# Reading side-chain replacements in a nanobody against an acyl-CoA thioesterase

The nanobody covered a patch of strands and loops on a Myxococcota acyl-CoA thioesterase, where a valine-rich surface lay beside a polar loop. All structures here were modelled, and their binding effects were predicted rather than measured.

Target sequence: MFRYQRQVRFQEVDAAGLMFFPNFLVVCHEAMEDFFGELSGGYAGLIRGRGLGLPCVALESQFIAPLRHGDTFEVELSVSKLGSRSLQLSYRFVRGAELCATVHQTVVLTDLQRVVSAPMPEDVRELCARHLSPVGGAD

Starting nanobody: QLQLVESGGGLVQAGGSMRLSCAASGTITLYIMGWHRQAPGKQRELVAKIFATLINYDDSVKGRFTISRDNTKNTVYLQMNSLKVEDTAVYYCAALHSEEDEWGYWGQGTQVTVSS

Predicted complex (target, then binder):
């Protein structure tokens, strides 16, 4: 499990001081970029250096409790499925012990120039495999 | 088993426009969706494909054709403008699962005839 901690910023809230729902997805992208930061050249190296993108093809979210300006929270990122050309990523937004939101995302490794799926490179596969969540939960 | 059904073909004068539709029997979000065409006596060729927000066109149709998709209706479209006699062909909708490397699902095709 990869952990991304930060605080809710003023620019991310609506007039009631609650995180506006699209910003949960922006935060997911921040966490995913940091997760791929272990790769040589990071996330940007994957895109610009290798021509490989991770277009999102499916997204499911639940907004359970609000995040407020000044709240500190963590995004718990895990790989829920590791395919030959695709990944399912699970994001859990937690404030202390409270689950505030979940996002489930399917991305496909894609050759951006040719617009075709690409096999997972070994380094990407190794990184994702280290964060694979056990199916069924109990060990 | 994803099933694909094309519609919208027919006869059109050169310079005209036509919109093709491809209805899928299930969710298409995990597929690269494409339009291919086969003119008489020629090999089938890719015209356009779409995957998520990524789009690719054959050079012969760039600026004239637009591919789009509506995932809520499991439907892919091809808007064809400024049609030429050379665009006369049977147009096939096809799907390539994002985990695969070959187009695995094909429609029956719809005829487009561009008259001079």
């Amino acid at each position: 499990m990869f952990r991304y901690q930060r605080q809710v910023r003023f620019q991310e809230v609506d007039a009631a001081g609650l995180m506006f729902f699209p910003n949960f997805l922006v935060v997911c992208h921040e966490a995913m970029e940091d997760f791929f930061g272990e790769l040589s050249g990071g996330y940007a190296g994957l895109i610009r250096g290798r021509g490989l993108g991770l277009p999102c093809v499916a997204l499911e979210s639940q907004f359970i409790a609000p995040l407020r300006h000044g709240d500190t929270f963590e995004v718990e990122l895990s790989v829920s499925k590791l395919g030959s050309r695709s990944l399912q990523l699970s994001y859990r937004f937690v404030r202390g012990a409270e689950l505030c939101a979940t996002v489930h995302q399917t991305v496909v490794l894609t050759d951006l120039q040719r617009v075709v799926s690409a096999p997972m490179p070994e380094d990407v596969r190794e990184l994702c495999a280290r964060h694979l969540s056990p199916v069924g939960g109990a060990d | 088993q994803l099933q694909l059904v094309e519609s919208g073909g027919g006869l059109v004068q050169a310079g005209g426009s036509m919109r093709l539709s491809c209805a899928a029997s299930g969710t298409i979000t995990l597929y690269i969706m494409g339009w291919h065409r086969q003119a008489p006596g020629k090999q089938r060729e890719l015209v356009a494909k779409i995957f998520a927000t990524l789009i690719n066109y054959d050079d012969s149709v760039k600026g004239r054709f637009t591919i789009s998709r509506d995932n809520t209706k499991n439907t892919v479209y091809l808007q064809m403008n400024s049609l030429k006699v050379e665009d006369t062909a049977v147009y096939y909708c096809a799907a390539l699962h994002s985990e695969e490397d070959e187009w695995g699902y094909w429609g029956q095709g719809t005829q487009v005839t561009v008259s001079s």

Numbering runs sequentially along each chain, without an antibody scheme. Every replacement was made in the nanobody.

## 1. L54F/E100S

L54 in CDR2 rested against target T110, L112 and V115, while E100 in CDR3 grazed target R85 and S117. The variant came out far behind the start in the prediction and could not be placed reliably. Phenylalanine may have been too bulky, but neither replacement was tested alone.

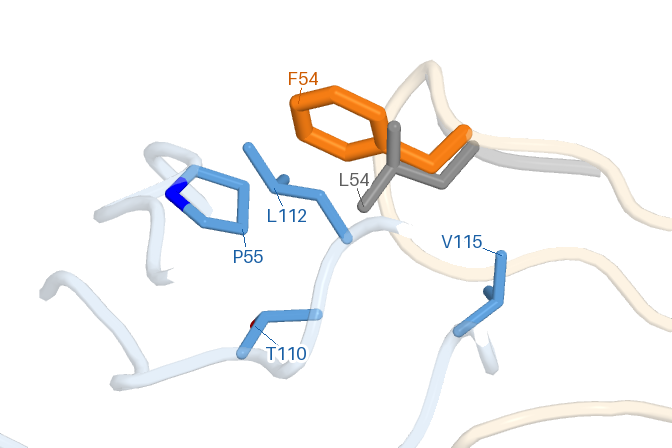
L54F near target T110, L112 and V115, with the old side chain gray, the new one orange and target residues blue. Each close-up shows one of several predicted models, with close polar atoms joined by dashes; the description keeps to bonds found in a majority of the models.

## 2. L30W/D101Y

L30 in CDR1 lightly touched target V57 and T106, and D101 in CDR3 brushed target R85. Predicted binding was greatly reduced, with no dependable binding geometry. Such marginal original contacts do not explain the loss.

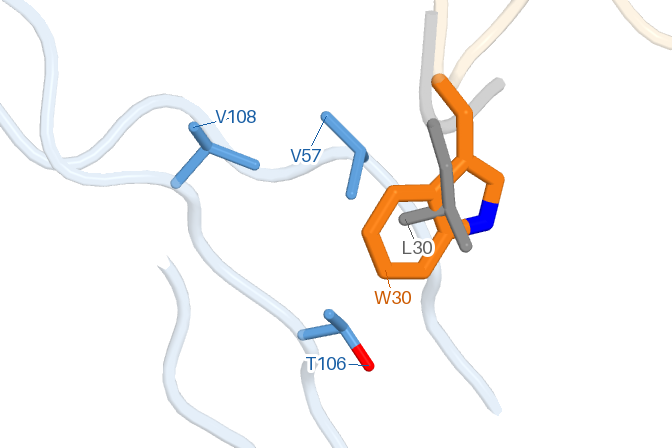
L30W beside target V57, T106 and V108.

## 3. F51Y

F51 in CDR2 lay against target V57 and V108. With tyrosine, the nanobody was predicted to bind worse, and its placement was uncertain. The added hydroxyl may have been costly to bury against valines.

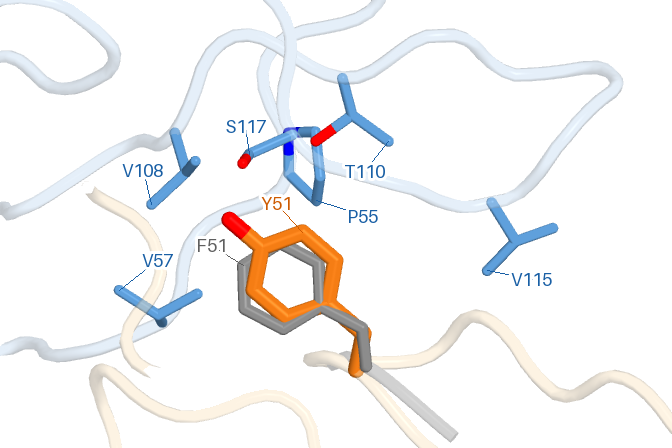
F51Y with target V57, V108 and T110.

## 4. L54I

This replacement rearranged the side chain contacting target T110, L112 and V115. The variant fell far behind in the prediction, without a reliable pose. Isoleucine is as hydrophobic as leucine but branches nearer the backbone, so shape probably mattered here.

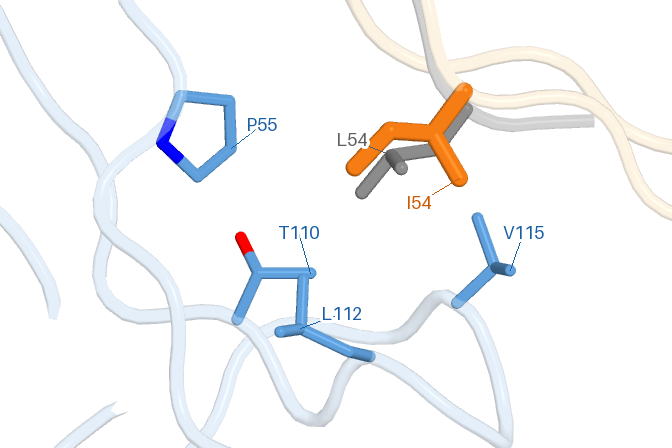
L54I among target P55, T110, L112 and V115.

## 5. F51R

Arginine replaced the ring that met target V57 and V108. Predicted binding dropped sharply, and no trustworthy arrangement emerged. A charge was probably poorly suited to this nonpolar patch.

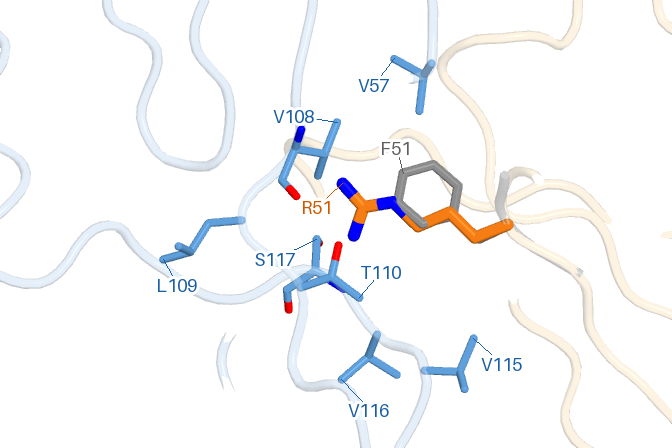
F51R, laid onto the earlier design's pose, near target V57, V108 and T110.

## 6. I32H/E100W

I32 in CDR1 pressed against target V116, whereas E100 only skimmed target R85 and S117. The pair was predicted to bind much worse, and its position was unresolved. Histidine may have weakened a hydrophobic contact, though tryptophan could also have been responsible.

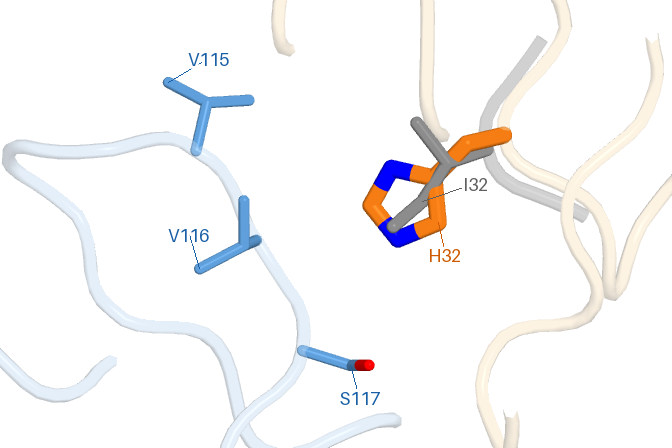
I32H beside target V115, V116 and S117.

## 7. T29S/S98V

T29 in CDR1 grazed target V57. S98 in CDR3 contacted target V108 and hydrogen-bonded through its backbone to target S117. This variant came out ahead in the prediction and became the best design so far.

Both positions kept their contacts, although nanobody E99 lost a bond from its backbone to target R85. Valine plausibly offered V108 a better nonpolar partner, but its contribution was not separated from that of T29S.

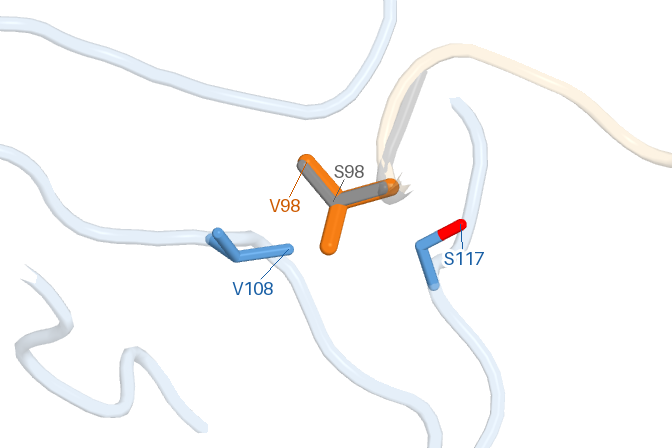
S98V with target V108 and S117.

## 8. N56E/V98H

In the T29S/S98V design, N56 in CDR2 leaned on target V115, and V98 met target V108 and S117. Predicted binding was much reduced. Both new residues retained those contacts, and nanobody L30 gained packing against target V57, so the contacts alone do not explain the result. Placing charged or polar groups against valines may have been costly.

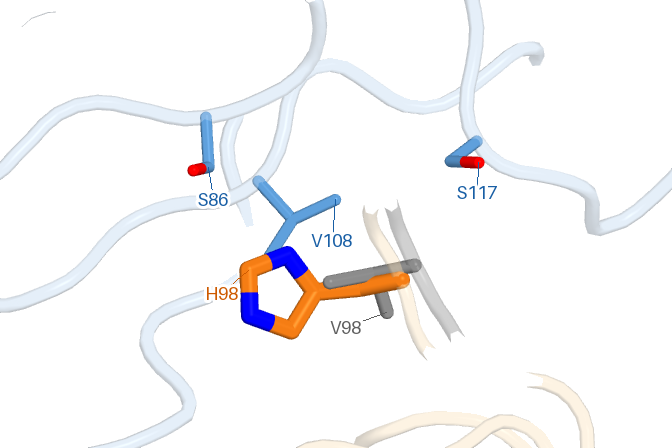
V98H near target S86, V108 and S117.

## 9. I32K/N56L

I32 and N56 sat against target V116 and V115, respectively. The prediction put this variant far behind the best design so far, with no settled pose. Both variants that made position 32 polar fared badly, suggesting a hydrophobic preference, although each carried a second replacement.

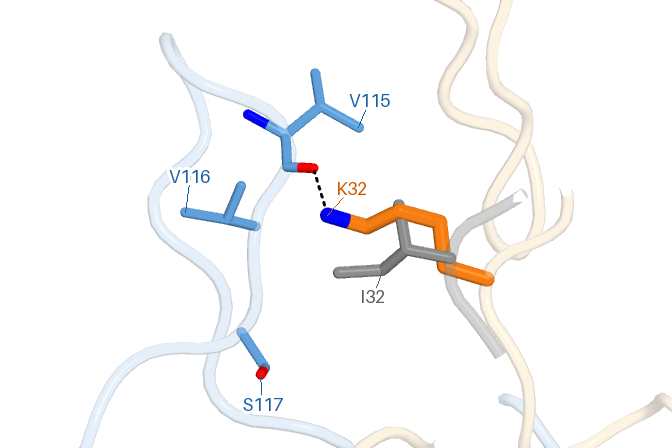
I32K alongside target V115, V116 and S117.

## 10. N56V/E99K

N56 touched target V115. E99 in CDR3 nestled against target G83 and R85, hydrogen-bonding to the backbone of S84, R85 and S86 and to both serine side chains. The variant was predicted to bind far worse and could not be positioned with confidence. Lysine probably could not substitute for a carboxylate accepting these bonds, though N56V may have contributed.

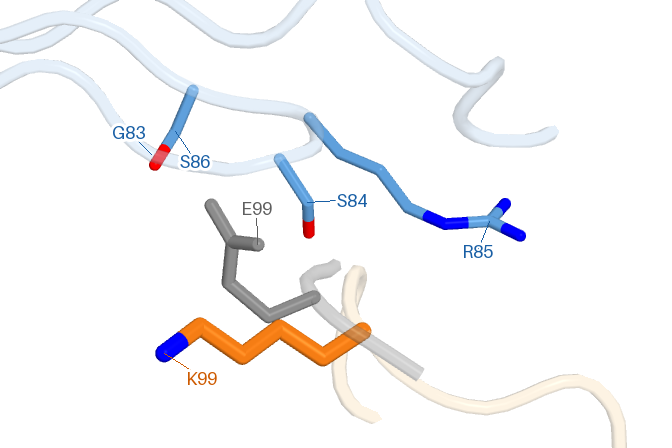
E99K at target G83, S84, R85 and S86.

## 11. E99D

Aspartate kept the charge while shortening the side chain that bonded to target S84, R85 and S86. Predicted binding fell steeply, and the pose was uncertain. Reach, as well as charge, appeared to matter.

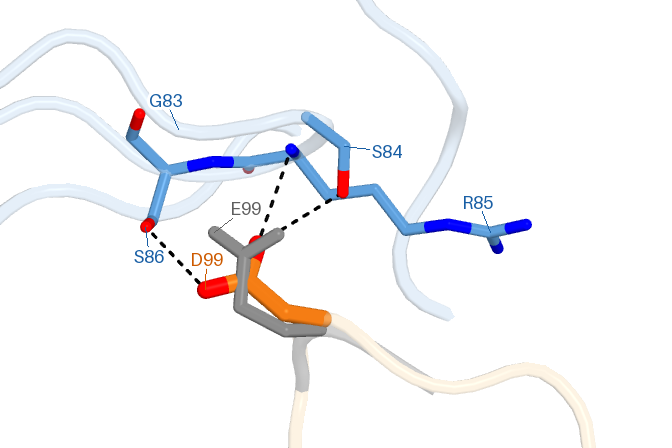
E99D beside target G83 through S86.

## 12. F51L

In the best design so far, F51 contacted target P55, V57, V108 and T110. Leucine improved predicted binding and was carried forward with T29S/S98V.

L51 retained target V57 and T110. Nanobody L54 gained contact with target P55, and nanobody D101 formed a salt bridge with target R85. A smaller, still nonpolar side chain may have let the surrounding interface settle more favorably.

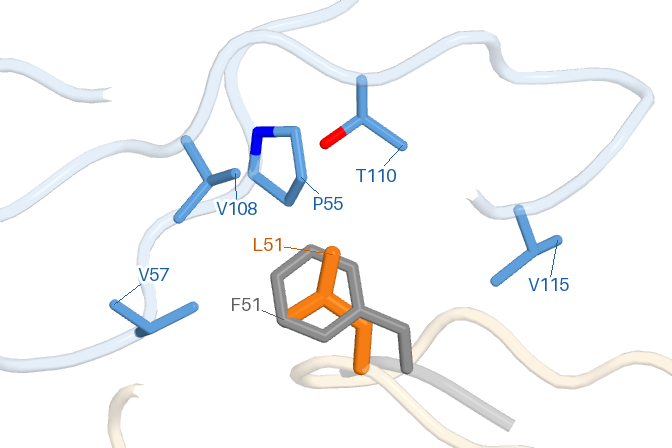
F51L among target P55, V57, V108 and T110.

## 13. L51Q

Glutamine replaced the leucine lying against target V57 and T110. This variant came out far behind in the prediction. Q51 made a hydrogen bond to T110 but lost the packing, apparently a poor trade. Tyrosine and arginine had likewise suggested that polarity was unwelcome here.

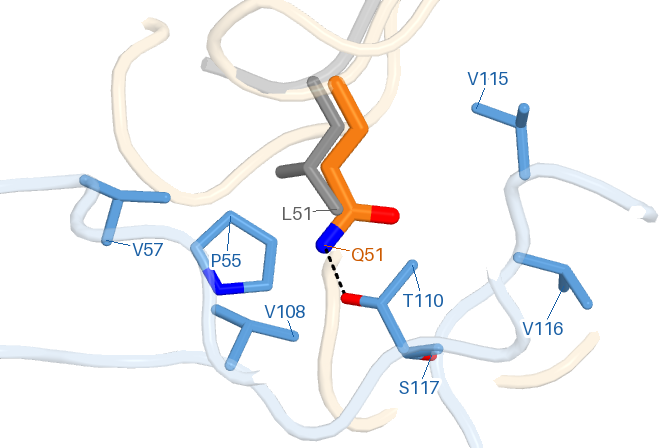
L51Q near target P55, V57 and T110.

## 14. E99D

With L51 now in place, E99 fitted against target G83, S84 and R85 and bonded to S84 through S86. Shortening it again greatly reduced predicted binding. D99 kept the hydrogen bonds and added one from its backbone to target S84, but lost the packing. Glutamate's extra methylene probably allowed bonding and a close fit together.

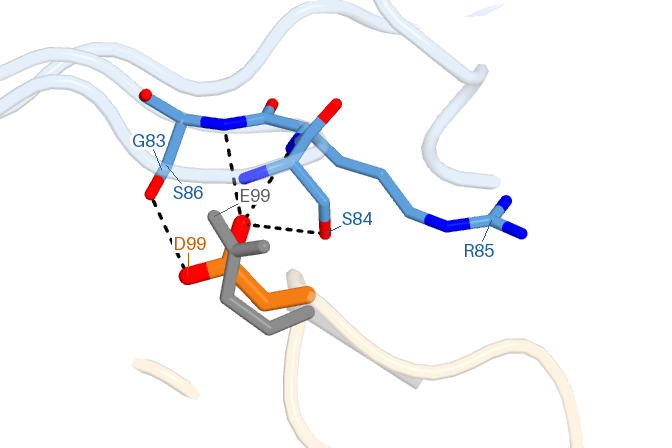
E99D with target G83, S84, R85 and S86.

## 15. I55T/N56Y

Both CDR2 residues met target V115, I55 faintly and N56 more fully. The variant was predicted to bind better than the best design so far, and both replacements were kept.

T55 and Y56 preserved those contacts, while nanobody L51 gained target P55 and lost V57. Tyrosine's ring may have covered V115 better, but neither replacement was isolated.

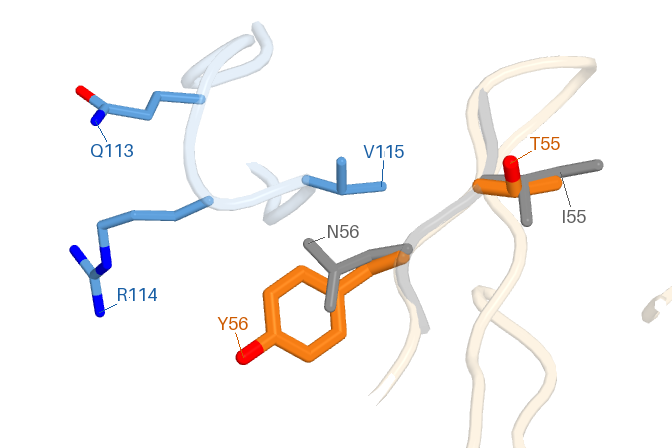
I55T/N56Y beside target Q113, R114 and V115.

## What this target wants from a binder

The best design overall carried T29S/F51L/I55T/N56Y/S98V. It came out far ahead of the start in the prediction, with a confidently modelled interface.

Final nanobody: QLQLVESGGGLVQAGGSMRLSCAASGTISLYIMGWHRQAPGKQRELVAKILATLTYYDDSVKGRFTISRDNTKNTVYLQMNSLKVEDTAVYYCAALHVEEDEWGYWGQGTQVTVSS

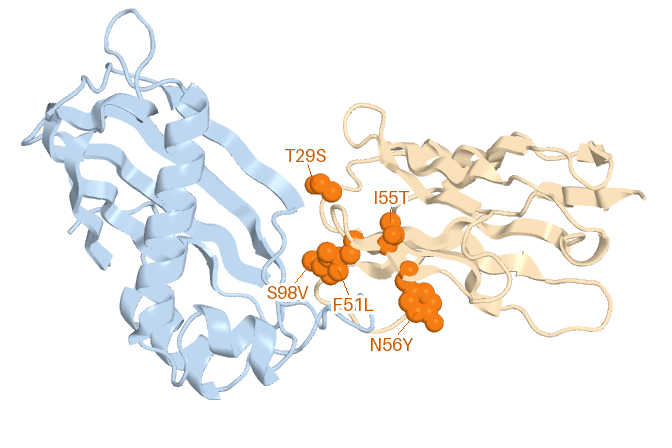
The final complex, with the target pale blue, the nanobody pale orange and side chains differing from the start as orange spheres.

The predictions favored a glutamate anchor beside a largely nonpolar face. Nanobody E99 engaged the target from G83 to S86, while K49, never varied, bonded to the backbone of target R114 and V115. The nonpolar face set L30 against target T106, I32 against V116, L51 against P55, L54 and Y56 against V115, and V98 against V108.

Single replacements gave the clearest guidance. The predictions favored leucine over phenylalanine at 51 and disfavored polar or charged groups there, isoleucine at 54 and a shorter acid at 99. Paired replacements more tentatively supported valine at 98 and tyrosine at 56, and argued against polarity at 32 and large aromatics at the interface rim at 30, 100 and 101.